# A minibinder against the SiaC family regulatory phosphoprotein domain-containing protein

Target sequence: MESLKIEKTLNTPFVHLDPDTGKLEIKGRSVPENPLEFYTPINDWLERFKAQAAERVLSLDVELEYFNTSSSKCLLDVFKKIAQLKASGAAVEINWWCEEFDDDMIEAGKDYQDLLENITFNIRIIAEQ

Starting binder sequence: NEEEEEKIEFILLITYLYLRQILRKMKRNGDDGVNEEEIEIVEIIRHIIKGRLQYYIFYVDDQ

All structures and binding effects described here were computed, and none was measured experimentally.

## The second helix near the target's Leu115

Round 1 put phenylalanine in place of the binder's Gln54, which hydrogen-bonded to the backbone of the target's Leu115. In this mutant, predicted binding was preserved. The ring lay against the target's Glu117, perhaps making up for the lost hydrogen bond. The starting design remained the template, the design on which the next substitution was made.

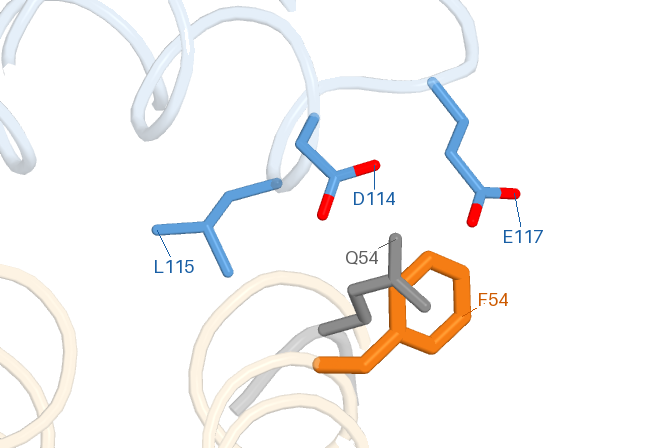
Phenylalanine (orange) in place of Gln54 (gray), with the target's Asp114, Leu115 and Glu117 in blue. In every panel, a dashed line is a polar contact in that particular model; only those that persist from model to model count as bonds in the text.

Round 2 tried lysine in place of the binder's Leu53, which rested on the target's Leu115. With lysine, the binder was predicted to hold the target far less firmly. No reliable pose emerged, but a charge would probably be costly within this nonpolar contact.

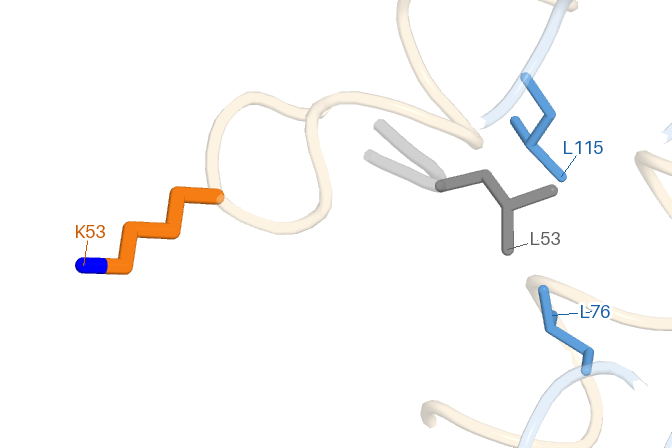
Lysine in place of Leu53, overlaid on the template's pose beside the target's Leu76 and Leu115.

Round 3 put phenylalanine in place of the same Leu53. This mutant was expected to bind far less avidly than the template. It too could not be placed with any certainty. Since both a charged chain and a nonpolar ring fared badly, the site seemed to need leucine's shape as well as its hydrophobicity.

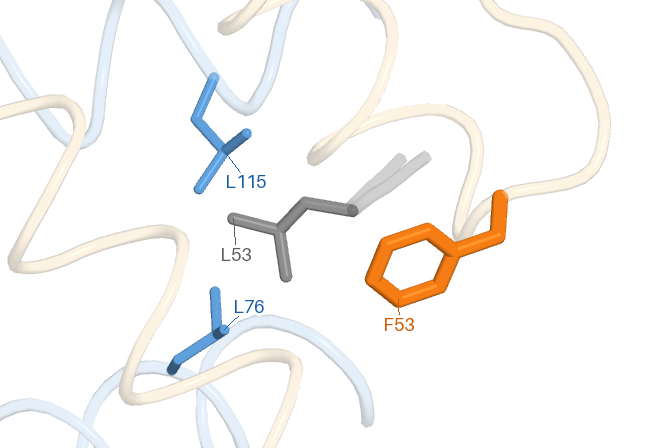
Phenylalanine in place of Leu53, overlaid on the template's pose beside the target's Leu76 and Leu115.

## The amino terminus and first helix

Round 4 introduced glycine in place of the binder's Asn1, which had no lasting contact with the target. In this variant, the modelled association was stronger, and it became the template. Gly1 made no lasting contact either. Elsewhere, among other shifts, the binder's Phe10 gained packing against the target's Ser70, and its Tyr16 against the target's Asp111. Those changes had also appeared in round 1 without benefit, so the contacts did not explain the gain.

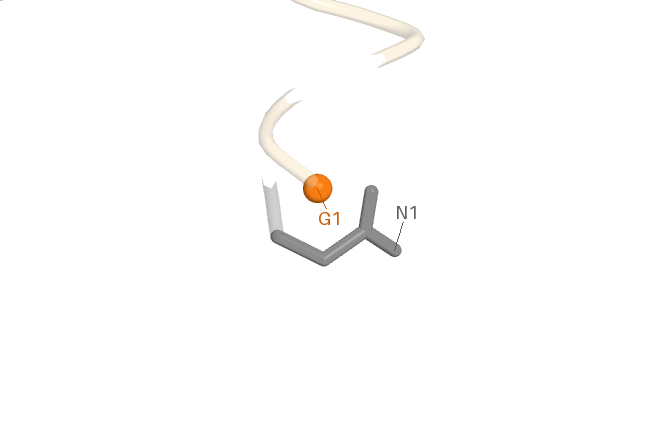
Glycine in place of Asn1, with no target residue near enough to show.

Round 5 placed glutamine at the binder's position 13, where leucine sat against the target's Ser72, Lys73 and Leu76. Following this substitution, predicted binding was greatly reduced. The complex had no dependable pose. Glutamine is close to leucine in size, so the likely cost was burying a polar amide where a hydrocarbon had fitted.

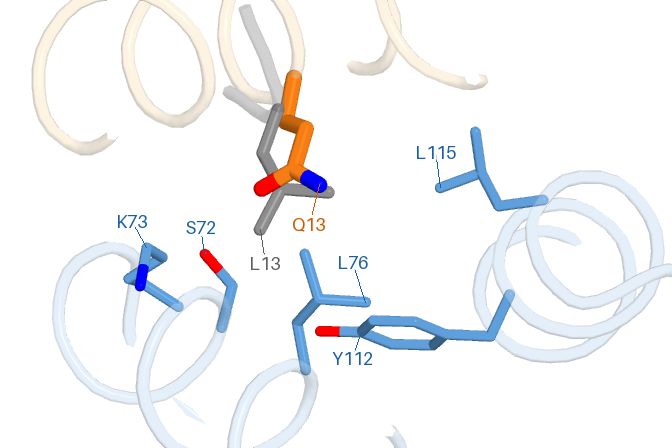
Glutamine in place of Leu13, overlaid on the template's pose near the target's Ser72, Lys73, Leu76, Tyr112 and Leu115.

Round 6 combined tyrosine in place of Ile14, which touched the target's Thr69, with proline in place of Arg24, which lay against the target's Asp103 and formed a salt bridge with its Asp104. The prediction was that introducing both would weaken binding severely. Tyr14 still touched Thr69, while Pro24 kept no steady contact. Proline lacks the backbone amide hydrogen that a helix uses and may have distorted this one, but the two substitutions were not separated.

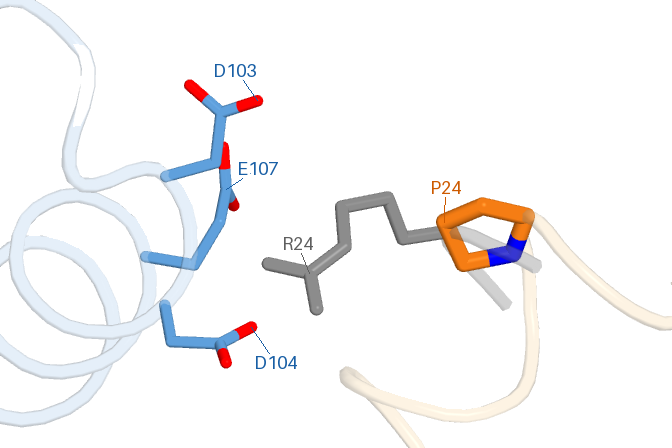
Proline in place of Arg24, near the target's Asp103, Asp104 and Glu107.

Round 7 put isoleucine in place of the binder's Arg28, which only grazed the target's Asp103. The mutant's computed binding was essentially preserved, and the template was unchanged. Ile28 found no regular partner, suggesting that this peripheral position contributed little.

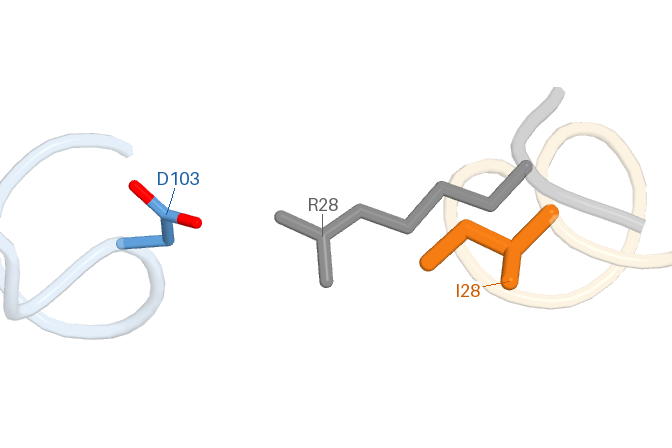
Isoleucine in place of Arg28, near the target's Asp103.

Round 8 tried tyrosine in place of the binder's Arg20, which packed against the target's Glu107 and Asp111 and formed salt bridges with both. With tyrosine, the modelled binder held the target much less firmly. Its position on the target became uncertain. A neutral ring presumably could not replace a flexible, positive side chain serving two carboxylates.

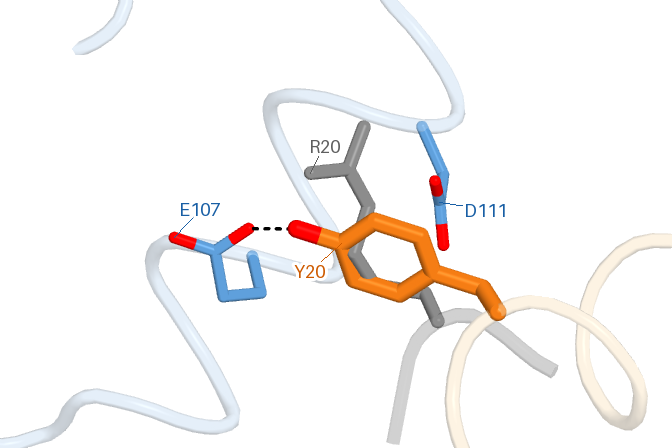
Tyrosine in place of Arg20, with the target's Glu107 and Asp111.

## The second helix, from the target's Leu76 to Glu117

Round 9 put leucine in place of the binder's Ile57, which contacted the target's Leu76 and Lys80. This mutant was expected to bind more avidly, and it became the template, carrying Gly1 with it. Leu57 kept both contacts and reached the target's Leu115 and Leu116, while the binder's Lys50 and Gln54 also settled against Leu115. Moving the side-chain branch outward may have improved the fit, and leucine also favors helices. Reach alone was probably not the answer, since Ile57 had touched the same residues in the starting design.

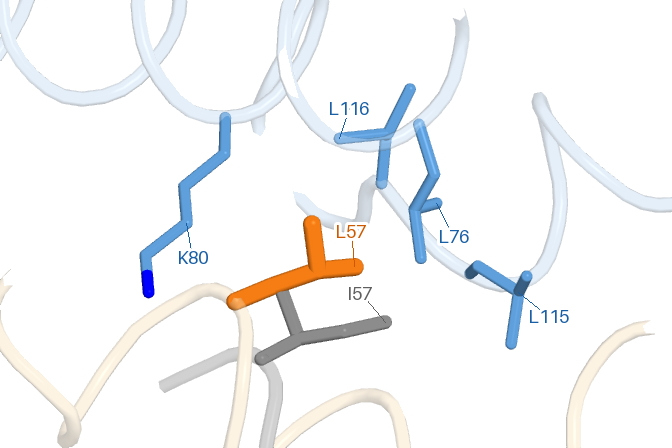
Leucine in place of Ile57, among the target's Leu76, Lys80, Leu115 and Leu116.

Round 10 put leucine in place of the binder's Tyr56. The tyrosine hydrogen-bonded to the target's Lys73 and Asp77, lay against its Lys73, Leu76 and Lys80, and made a backbone hydrogen bond to that Lys80. In this variant, the predicted association was far weaker than in the template. Leu56 retained none of those contacts, and the neighboring Leu57 lost the target's Leu115 and Leu116. Tyrosine's ring and hydroxyl apparently anchored this end of the helix.

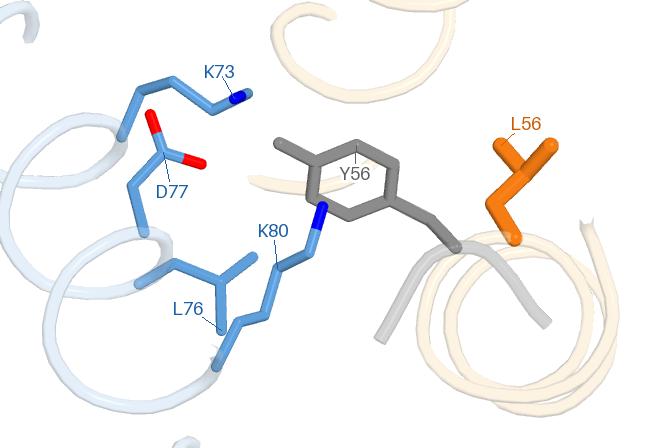
Leucine in place of Tyr56, with the target's Lys73, Leu76, Asp77 and Lys80.

Round 11 introduced isoleucine in place of the binder's Lys50, which leaned on the target's Leu115 and paired with its Glu117. Following the substitution, computed binding was sharply reduced. No trustworthy pose remained to inspect. Lysine offers a hydrocarbon stem and a charged tip, and the shorter, neutral isoleucine probably could not do both jobs.

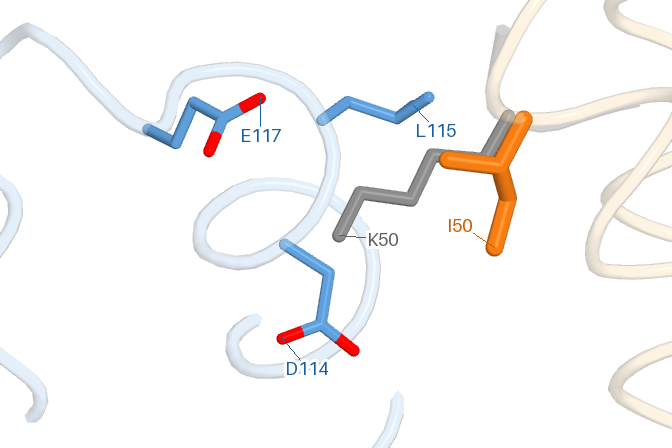
Isoleucine in place of Lys50, with the target's Asp114, Leu115 and Glu117.

## The target's acidic stretch

Round 12 tried histidine in place of the binder's Arg24, then salt-bridged to the target's Asp104. If histidine was introduced, binding was predicted to stay about the same, so the template kept arginine. His24 touched and hydrogen-bonded to the target's Glu107. One polar contact seemed able to replace another here, which argued against the lost salt bridge alone explaining round 6.

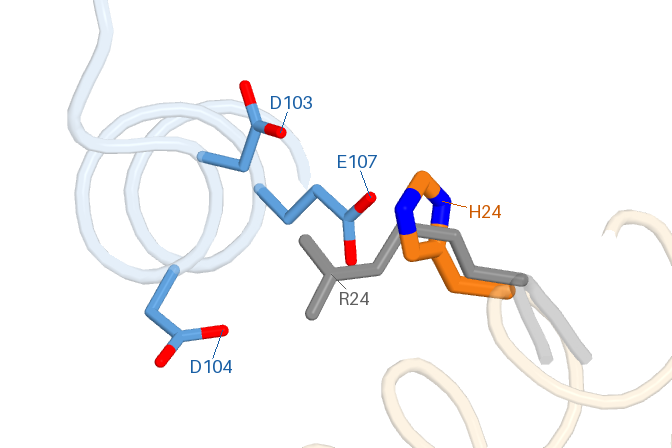
Histidine in place of Arg24, near the target's Asp103, Asp104 and Glu107.

Round 13 tried histidine in place of the binder's Arg46, which formed a salt bridge with the target's Asp111. In this mutant, predicted binding was diminished. His46 merely brushed the target's Asp114, and the binder's Arg24 lost its bridge to the target's Asp104. Histidine, shorter and mostly neutral, probably lacked the reach and charge needed from this position.

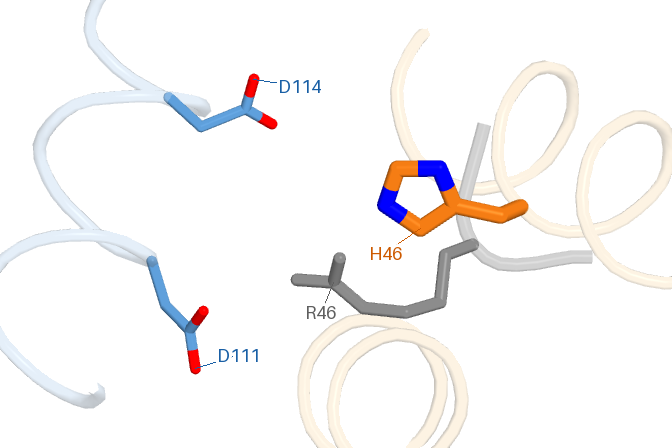
Histidine in place of Arg46, near the target's Asp111 and Asp114.

## Around the target's Lys73, Lys80 and Lys81

Round 14 paired lysine in place of Leu13 with glutamate in place of Asp62. Leu13 sat against the target's Ser72, Lys73 and Leu76, while Asp62, in the binder's tail, formed salt bridges with the target's Lys80 and Lys81. With both substitutions, the binder was predicted to hold the target far less firmly. No clear pose emerged. Burying a positive charge beside Lys73 was a plausible cause, consistent with round 5, although the longer acid could also have contributed.

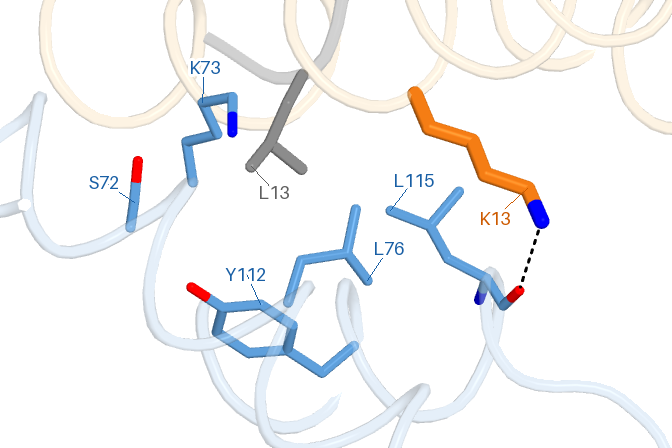
Lysine in place of Leu13, near the target's Ser72, Lys73, Leu76, Tyr112 and Leu115.

Round 15 put asparagine in place of that same Asp62, the partner of the target's Lys80 and Lys81. This mutant was expected to bind much less avidly than the template. Asn62 made no persistent contact, and the binder's Tyr56 lost its hold on the target's Lys73. Because asparagine nearly matches aspartate in shape, the missing charge was the likeliest cause.

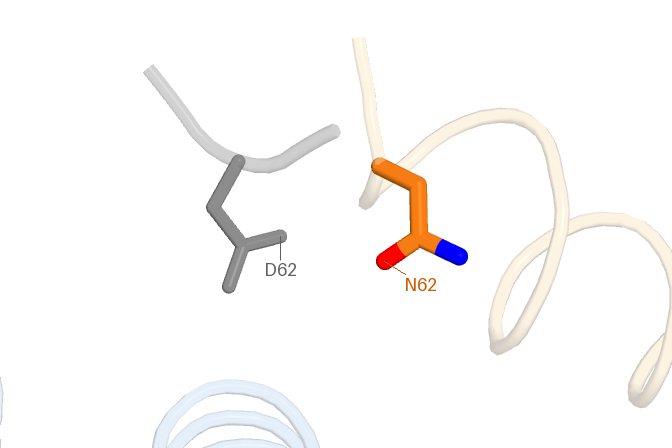
Asparagine in place of Asp62, with the earlier binder overlaid on the new pose and no target residue near enough to show.

Round 16 combined isoleucine in place of Glu9, by then only skimming the target's Lys73, with phenylalanine in place of Tyr16, which rested on the target's Asp111 and Leu115. In this variant, the computed association was stronger, and it became the template. Ile9 packed against Lys73, and Phe16 kept the tyrosine's partners. The target's Asp114 exchanged a salt bridge with the binder's Arg20 for one with the binder's Lys50. Added nonpolar packing or the removal of a hydroxyl near a carboxylate might have helped, but neither substitution was tested alone.

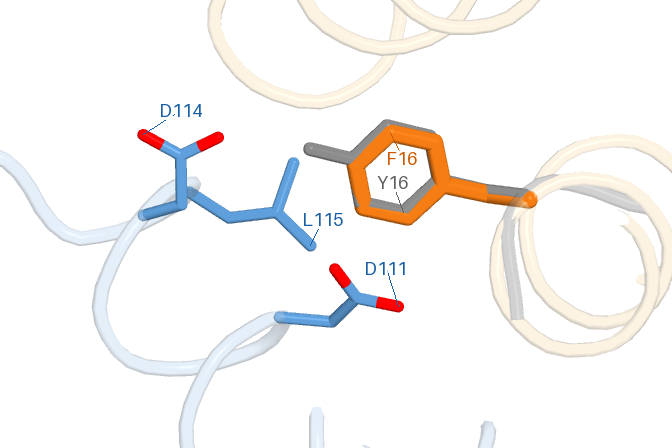
Phenylalanine in place of Tyr16, with the target's Asp111, Asp114 and Leu115.

Round 17 put glutamine in place of the binder's Glu6, which formed a salt bridge with the target's Lys73 but lay near its like-charged Asp77. With glutamine introduced, binding was expected to stay about the same, and the template kept glutamate. Gln6 hydrogen-bonded to Lys73, so weaker attraction may have been balanced by relief from repulsion.

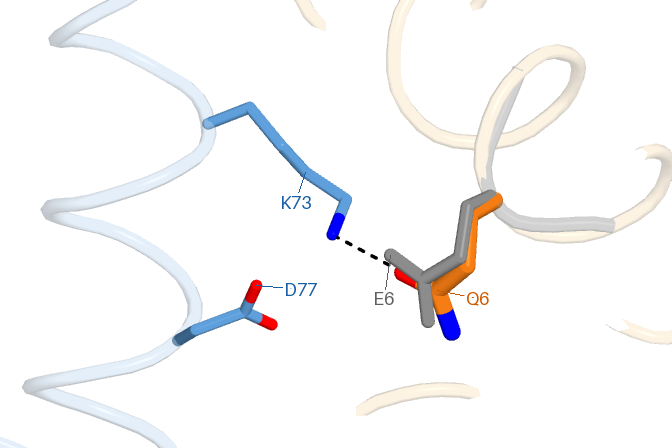
Glutamine in place of Glu6, with the target's Lys73 and Asp77.

## The interface as a whole

The best design came from round 16 and carried Gly1, Ile9, Phe16 and Leu57. It was predicted to bind far better than the starting design, with a well-defined modelled interface.

Final binder sequence: GEEEEEKIIFILLITFLYLRQILRKMKRNGDDGVNEEEIEIVEIIRHIIKGRLQYYLFYVDDQ

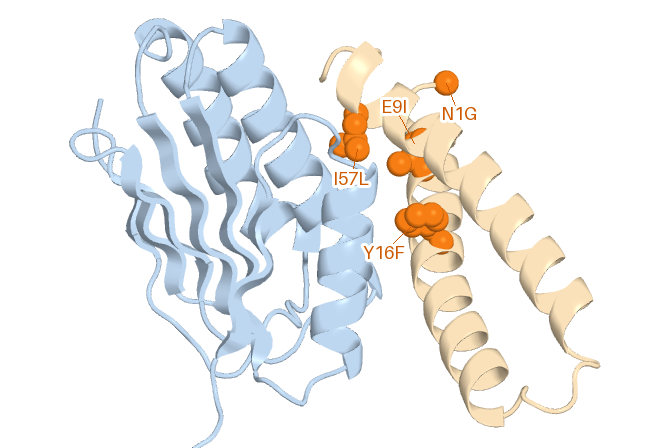
The final complex, with the target in pale blue, the binder in pale orange and the side chains that differ from the start as orange spheres.

The predictions favored a closely fitted nonpolar center over the target's Leu76, Leu115 and Leu116, supplied by leucines at binder positions 13, 53 and 57. Beside it they favored the binder's Tyr56, which combined packing with hydrogen bonds, and its Ile9 and Phe16 as a pair. Glycine was preferred at position 1, for no evident structural reason.

Around that center, they favored complementary charges: long, positive side chains at binder positions 20, 46 and 50 facing the target's acids from Glu107 to Glu117, and aspartate at 62 facing its Lys80 and Lys81. Binder positions 6, 24, 28 and 54 each tolerated a substitution without predicted gain. The changes to avoid, by these predictions, were polar or charged side chains in place of the central leucines, a bulky ring at 53, the loss of Tyr56, neutralizing position 20, 46, 50 or 62, and probably proline within the first helix.